Changing a nanobody against a RelE/ParE family toxin

The target is a bacterial RelE/ParE family toxin from a type II toxin-antitoxin system.

Target sequence: MRIFKTRHFQRWVRKTALSDAALRKAVQEMTAGLIDTDLGGGVVKKRIGLAGRGKRGGARTLVATNKGNRWFFLFGFEKSERDNIGGDELQALQAYAADLLLLSAAHLDAAVADGALLEITDD

Starting nanobody (VHH) sequence: QVQLVESGGGLVQAGGSLRLSCAASGRTFSILLMGWFRQAPGKEREFVAAIFLSGGTTYYADSVKGRFTISRDNAKNTVYLQMNSLKPEDTAVYYCAARGLSPGSVRGPEGYDYWGQGTQVTVSS

Here is the predicted structure of the unmutated complex.
Amino acid sequence: MRIFKTRHFQRWVRKTALSDAALRKAVQEMTAGLIDTDLGGGVVKKRIGLAGRGKRGGARTLVATNKGNRWFFLFGFEKSERDNIGGDELQALQAYAADLLLLSAAHLDAAVADGALLEITDD
Amino acid sequence: QVQLVESGGGLVQAGGSLRLSCAASGRTFSILLMGWFRQAPGKEREFVAAIFLSGGTTYYADSVKGRFTISRDNAKNTVYLQMNSLKPEDTAVYYCAARGLSPGSVRGPEGYDYWGQGTQVTVSS
Repeated sequence: MRIFKTRHFQRWVRKTALSDAALRKAVQEMTAGLIDTDLGGGVVKKRIGLAGRGKRGGARTLVATNKGNRWFFLFGFEKSERDNIGGDELQALQAYAADLLLLSAAHLDAAVADGALLEITDD
Repeated sequence: QVQLVESGGGLVQAGGSLRLSCAASGRTFSILLMGWFRQAPGKEREFVAAIFLSGGTTYYADSVKGRFTISRDNAKNTVYLQMNSLKPEDTAVYYCAARGLSPGSVRGPEGYDYWGQGTQVTVSS
């Protein structure tokens, strides 16, 4: 199972208290079926509690996944930043997620080596 | 990195057709979206069309819908813009653009990481 952040997500998450450990835990919860909203087309929404805030004060994330061995954090936002995604924006995200999920393991390795994706690992 | 090279621009009479090509080179596996923008003198750059390379989902500006067709040939790392029923208002420099692995706007130029040099399309009345 491999977990990634896009560069876009990394720029956002650095401004938050979210750790890679919190993101890994969110994926573990999602593999157990704890997904806040399945938006279709390989895109899911997951709320993640921030340290000292609980889930009510936490972040909302959009994740591309095949619900198995591939998990990509695409967007993050707090409730005050934006409320929802839908319409044309969601359709474009679903098309992007589908393409991202077709990347081979070798291409993912190359993307991580180049810094185009950031991989979340156990340490 | 990724480089984009456009070709196929030129002078054509109104009602005519042109086919633009954009060849991508470099680390092309990292490109998920390619598109076309255009800029006429004194105007802002505007979205024309885009395509997601693996799934093939397409997007068009309303002003070109039904007249222009975007397509891809992934074996050649090339995207095409077939422009039919051309009008004088289609006269512009056409730019190829590409987006890497981060999500972003499909229709806004800020959603694209790589740009070609542009190719002139002139439609005479």

The site is mostly helical, taking in target residues from A92 to L117, with nearby T6, H8, L74 and F75. Numbering runs sequentially along each chain and follows no antibody scheme. All structures and outcomes here are computed predictions, and none comes from an experiment. Each trial alters the template, meaning the best design so far.

1. Q: The binder's G104, in CDR3, makes no lasting contact with the target. True or false: changing G to V at position 104 is predicted to favor binding. A: False; it is predicted to disfavor binding, and the template stays. Valine reaches target H8, but that contact may not repay the loss of glycine's backbone freedom in the loop.

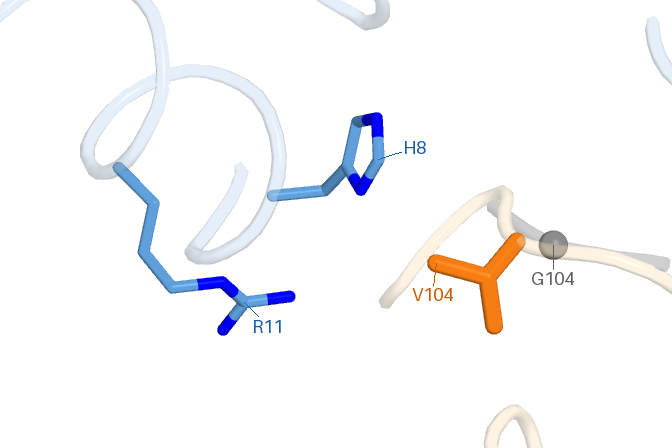
G to V at position 104 near target H8 and R11, with the old side chain gray, the new one orange and target residues blue. Here and below, any dashes link polar atoms that lie close in one sampled model; only those that persist from model to model count as bonds in the text.

2. Q: Imagine changing F to L at position 29 and F to I at position 52. In the template, F29 of CDR1 rests on target H107, A110 and A111, and F52 of CDR2 on target A95, Y96 and D99. How does affinity compare? A: Predicted affinity is far lower, and both changes are dropped. The variant has no reliable placement on the target. Smaller side chains probably cover these helical surfaces less well than rings, though neither change is tested alone.

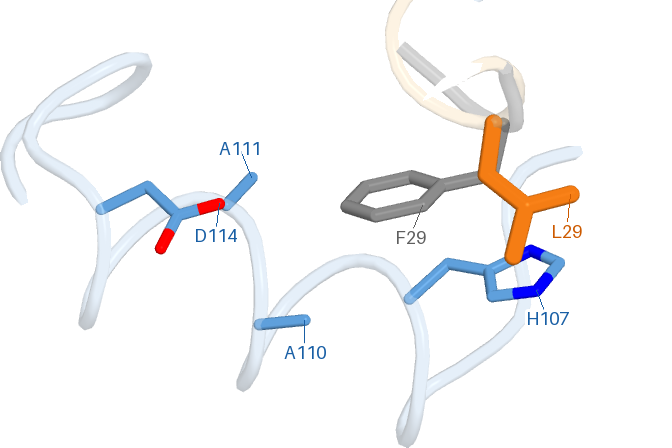
F to L at position 29, overlaid on the template's pose, with target H107, A110, A111 and D114.

3. Q: Would one anticipate weaker binding from changing F to Y at position 52, where the binder's ring meets target A95, Y96 and D99? A: No; better binding is predicted, and Y52 enters the template. Tyrosine touches the same residues, while binder T57 and Y59 lose their packing against target A95 and A92. The contacts do not explain the gain.

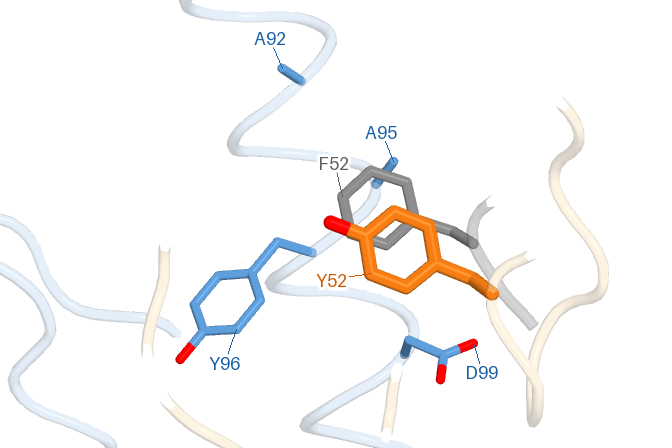
F to Y at position 52, with target A92, A95, Y96 and D99.

4. Q: The binder's R27, in CDR1, lies against target D114 and forms a salt bridge with it. Is R to F at position 27 a gain-of-affinity change? A: No, predicted affinity falls sharply, so R27 stays. No dependable bound arrangement emerges. The likely reason is that an uncharged ring cannot replace arginine's pairing with the acidic side chain.

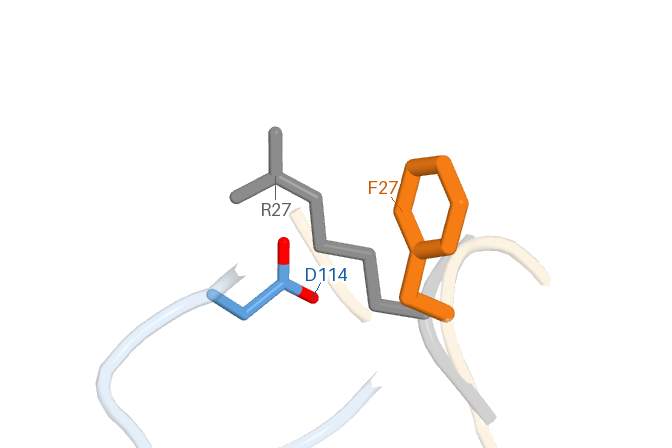
R to F at position 27, overlaid on the template's pose, with target D114.

5. Q: The binder's R99, in CDR3, only grazes target Y96. True or false: changing R to Y at position 99 is predicted to favor binding. A: False; it is predicted to disfavor binding strongly, and the template stays. The variant's position on the target is uncertain. So faint a contact does not explain the loss; arginine may instead help hold CDR3 in shape.

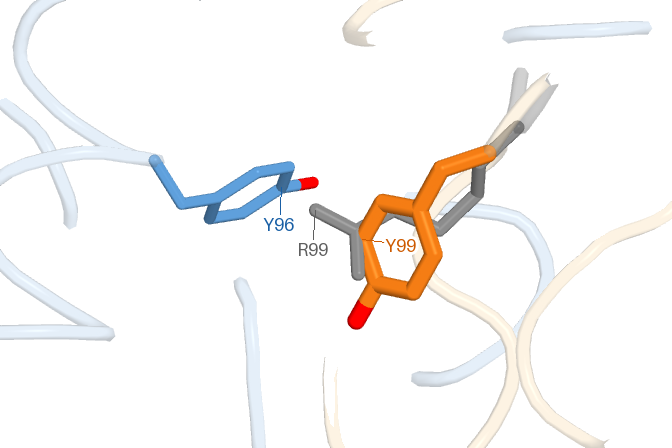
R to Y at position 99, overlaid on the template's pose, with target Y96.

6. Q: Imagine changing only L to H at position 32, where the CDR1 leucine nestles against target Y96, L100 and L103. How does affinity compare with the template's? A: Predicted affinity is lower, and L32 stays. Histidine touches target Y96, D99 and L100, and hydrogen bonds to D99 and the L100 backbone. It no longer reaches target L103, and binder S54 loses contact with target L102. The new bonds probably fail to offset burying a polar ring in a largely hydrophobic patch.

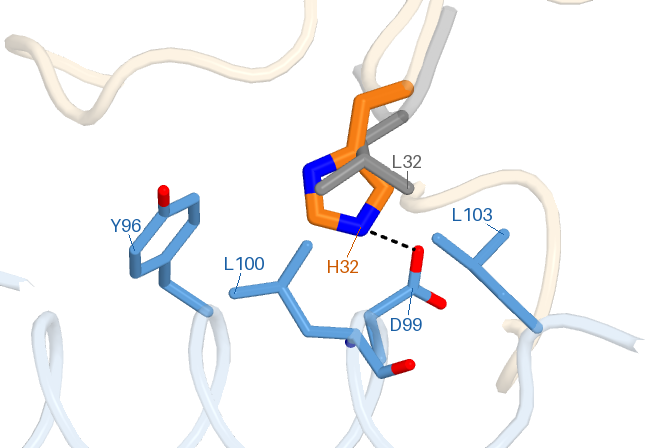
L to H at position 32, with target Y96, D99, L100 and L103.

7. Q: Would one anticipate weaker binding from changing L to Y at position 32, replacing the same leucine against target Y96, L100 and L103? A: Yes, much weaker binding is predicted, and the change is dropped. Tyrosine finds no stable contact, and the binder shifts. Its T28 now meets target A111 and D114, and its L53 meets target Y96, but its F29 leaves target A110, A111 and D114. The patch seems to suit a compact, nonpolar side chain better than either ring.

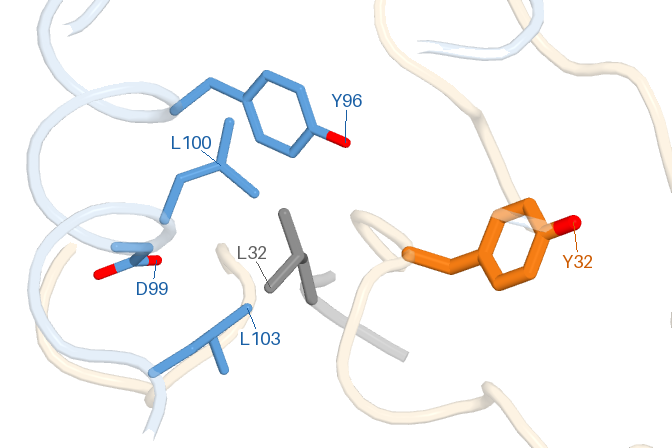
L to Y at position 32, with target Y96, D99, L100 and L103.

8. Q: Binder R27 pairs with target D114, and binder P103, in CDR3, sits against target T6, H8, F75 and Y96. Do R to N at position 27 and P to E at position 103 together raise affinity? A: No, predicted affinity drops steeply, and neither is kept. The complex cannot be modelled with confidence. Asparagine lacks the charge for a salt bridge, and glutamate brings charge to a partly aromatic surface; either or both could be responsible.

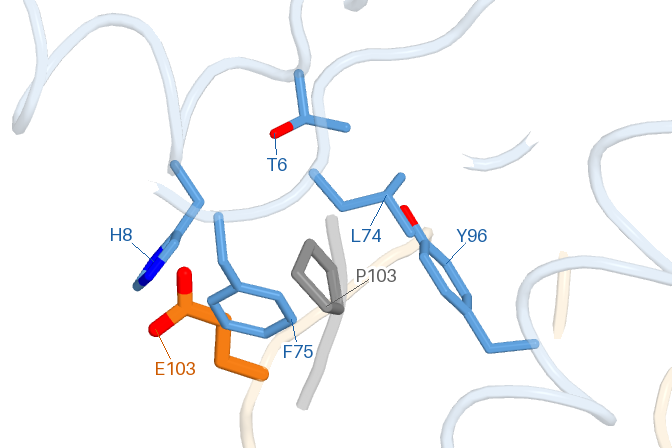
P to E at position 103, overlaid on the template's pose, with target T6, H8, L74, F75 and Y96.

9. Q: The binder's G55, in CDR2, hydrogen bonds through its backbone to target D99. True or false: changing G to R at position 55 is predicted to favor binding. A: False; predicted binding is far weaker, and G55 stays. No convincing binding position is found. Although arginine could attract an aspartate, glycine probably permits the turn that points the backbone of binder residues 53 to 55 at target D99.

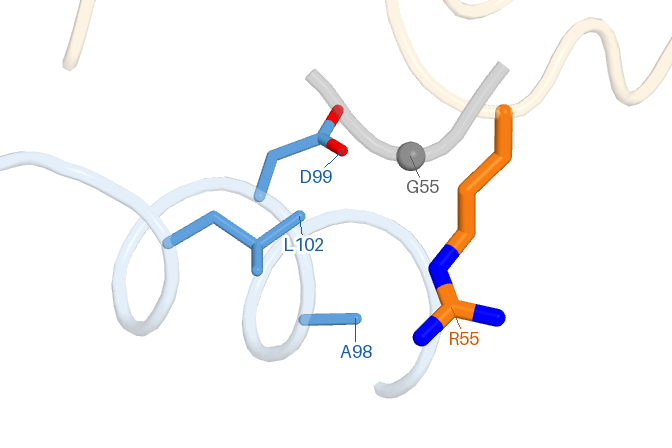
G to R at position 55, with target A98, D99 and L102.

10. Q: Imagine changing S to Y at position 54 and L to M at position 101. S54 of CDR2 hydrogen bonds to target D99 through both backbone and side chain, and touches target L102. L101 of CDR3 makes a backbone hydrogen bond to target Y96 and touches target L117. How does affinity compare? A: Predicted affinity is higher, and both changes enter the template. The backbone bonds persist, though serine's side-chain bond goes. Y54 additionally reaches target L103 and H107, M101 adds target A111 and A116, and binder T57 regains target A95. Broader packing is the likely benefit, but the credit cannot be divided between the changes.

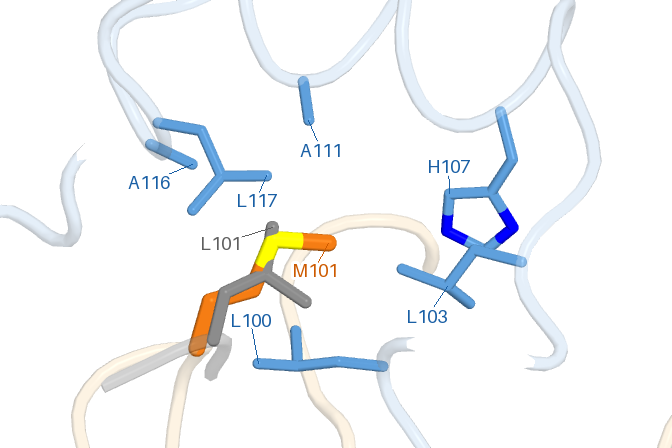
L to M at position 101, with target L100, L103, H107, A111, A116 and L117.

11. Q: Binder Y52 covers target A95, Y96 and D99, while binder P103 meets target T6, H8, F75 and Y96. Would one anticipate weaker binding from Y to N at position 52 together with P to I at position 103? A: Yes, far weaker binding is predicted, and the template stays. The variant cannot be placed reliably. Losing the aromatic surface, proline's backbone constraint, or both may be the cause.

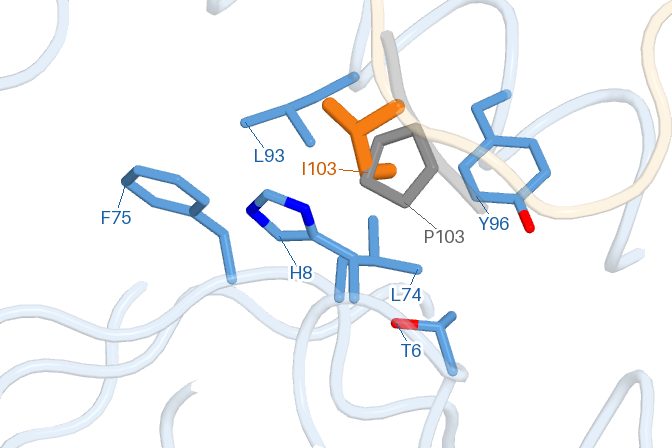
P to I at position 103, overlaid on the template's pose, with target T6, H8, L74, F75, L93 and Y96.

12. Q: The binder's Y59, in CDR2, just brushes target A92 and A95. Is Y to F at position 59 a gain-of-affinity change? A: Yes, predicted affinity improves, and F59 enters the template. The ring now settles against both alanines. Without a hydroxyl to keep solvated, it can probably sit closer to their methyl groups.

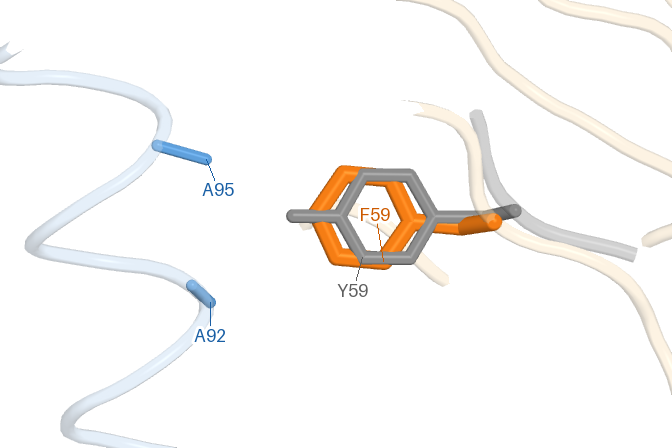
Y to F at position 59, with target A92 and A95.

13. Q: Binder Y54 contacts target D99, L102, L103 and H107, and binder M101 now rests on target A111 and L117. True or false: Y to S at position 54 together with M to A at position 101 is predicted to favor binding. A: False; the pair is predicted to disfavor binding strongly and is dropped. The backbone bonds to target D99 and Y96 survive, but S54 packs only against target L102, and A101 only against target L117. Binder F29 loses some packing, and binder S102 trades its bond to the backbone of target H8 for one to that of A116. New contacts, from binder S30 to target D114 and binder L32 to target D99, apparently cannot make up for the lost surface.

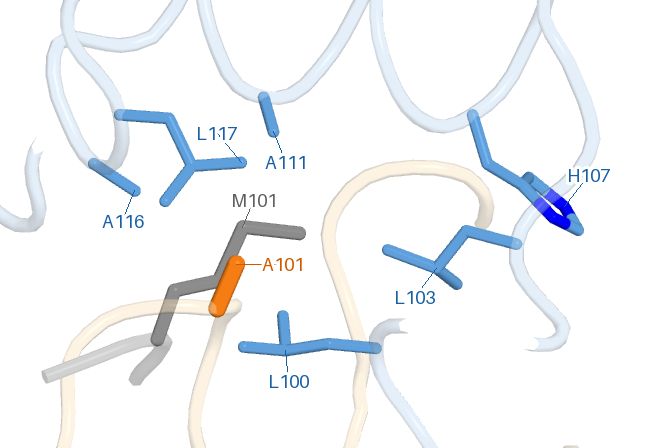
M to A at position 101, with target L100, L103, H107, A111, A116 and L117.

14. Q: Imagine changing only F to Y at position 29, where the binder's ring lies across target H107, A110, A111 and D114 and its backbone bonds to H107. How does affinity compare? A: Predicted affinity is roughly unchanged, and the template keeps F29. Tyrosine adds a hydrogen bond to target D114 but loses contact with target A111, and these effects may cancel.

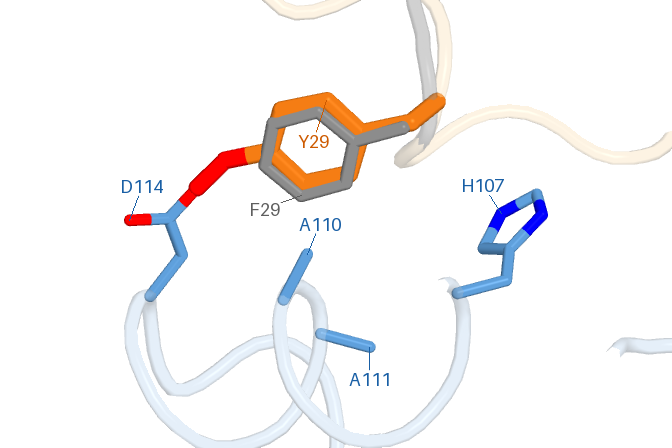
F to Y at position 29, with target H107, A110, A111 and D114.

15. Q: In the binder's CDR2, G56 hardly contacts target D99, and T57 leans on target A95. Would one anticipate weaker binding from G to E at position 56 together with T to G at position 57? A: Yes, weaker binding is predicted, and neither is kept. E56 only skims target L102, G57 scarcely reaches target A95, and binder F29 loses its packing against target H107. Lost packing or an added negative charge near target D99 could each contribute.

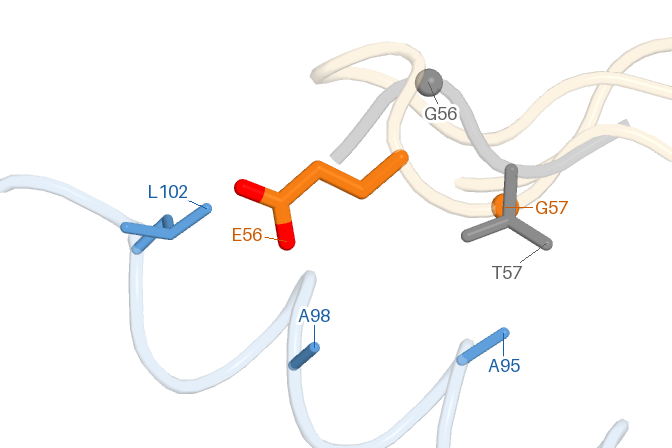
G to E at position 56 and T to G at position 57, with target A95, A98 and L102.

The best design overall is the template from trial 12, which has a confidently modelled interface and is predicted to bind far better than the start. It carries F to Y at position 52, S to Y at position 54, Y to F at position 59 and L to M at position 101.

Final sequence: QVQLVESGGGLVQAGGSLRLSCAASGRTFSILLMGWFRQAPGKEREFVAAIYLYGGTTFYADSVKGRFTISRDNAKNTVYLQMNSLKPEDTAVYYCAARGMSPGSVRGPEGYDYWGQGTQVTVSS

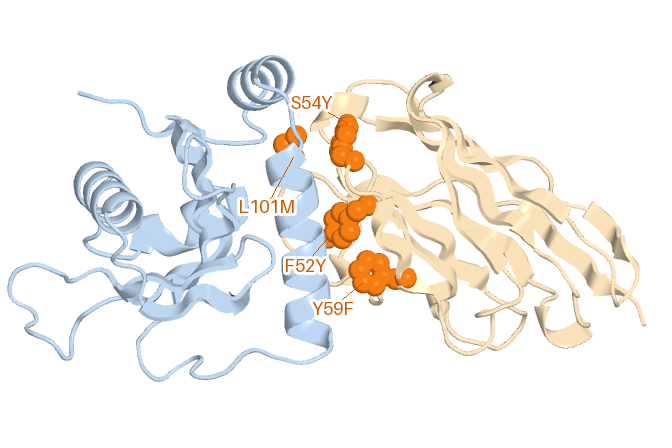
The whole final complex, with the target pale blue, the binder pale orange and side chains that differ from the start as orange spheres.

For this target, the predictions favor broad nonpolar and aromatic packing around polar anchors. In CDR1, that means arginine at 27 for target D114, phenylalanine or tyrosine at 29 against target H107 and A110, and leucine at 32 against target Y96, L100 and L103. In CDR2, they favor tyrosine at 52 over target A95 and Y96, phenylalanine at 59 against target A92 and A95, and glycine at 55 within the stretch of backbone that bonds to target D99. Tyrosine at 54 and methionine at 101 are favored as a pair, together reaching target L103, H107, A111 and L117. Proline at 103 and the glycine and threonine at 56 and 57 appear worth keeping, though they are changed only in combinations.

The predictions argue against removing the charge at 27, putting polar rings at 32, or shrinking 29 and 52, or 54 and 101, together. They also caution against adding bulk at glycines 55 and 104 or replacing binder R99, since even a residue that makes little contact may support the loop that does.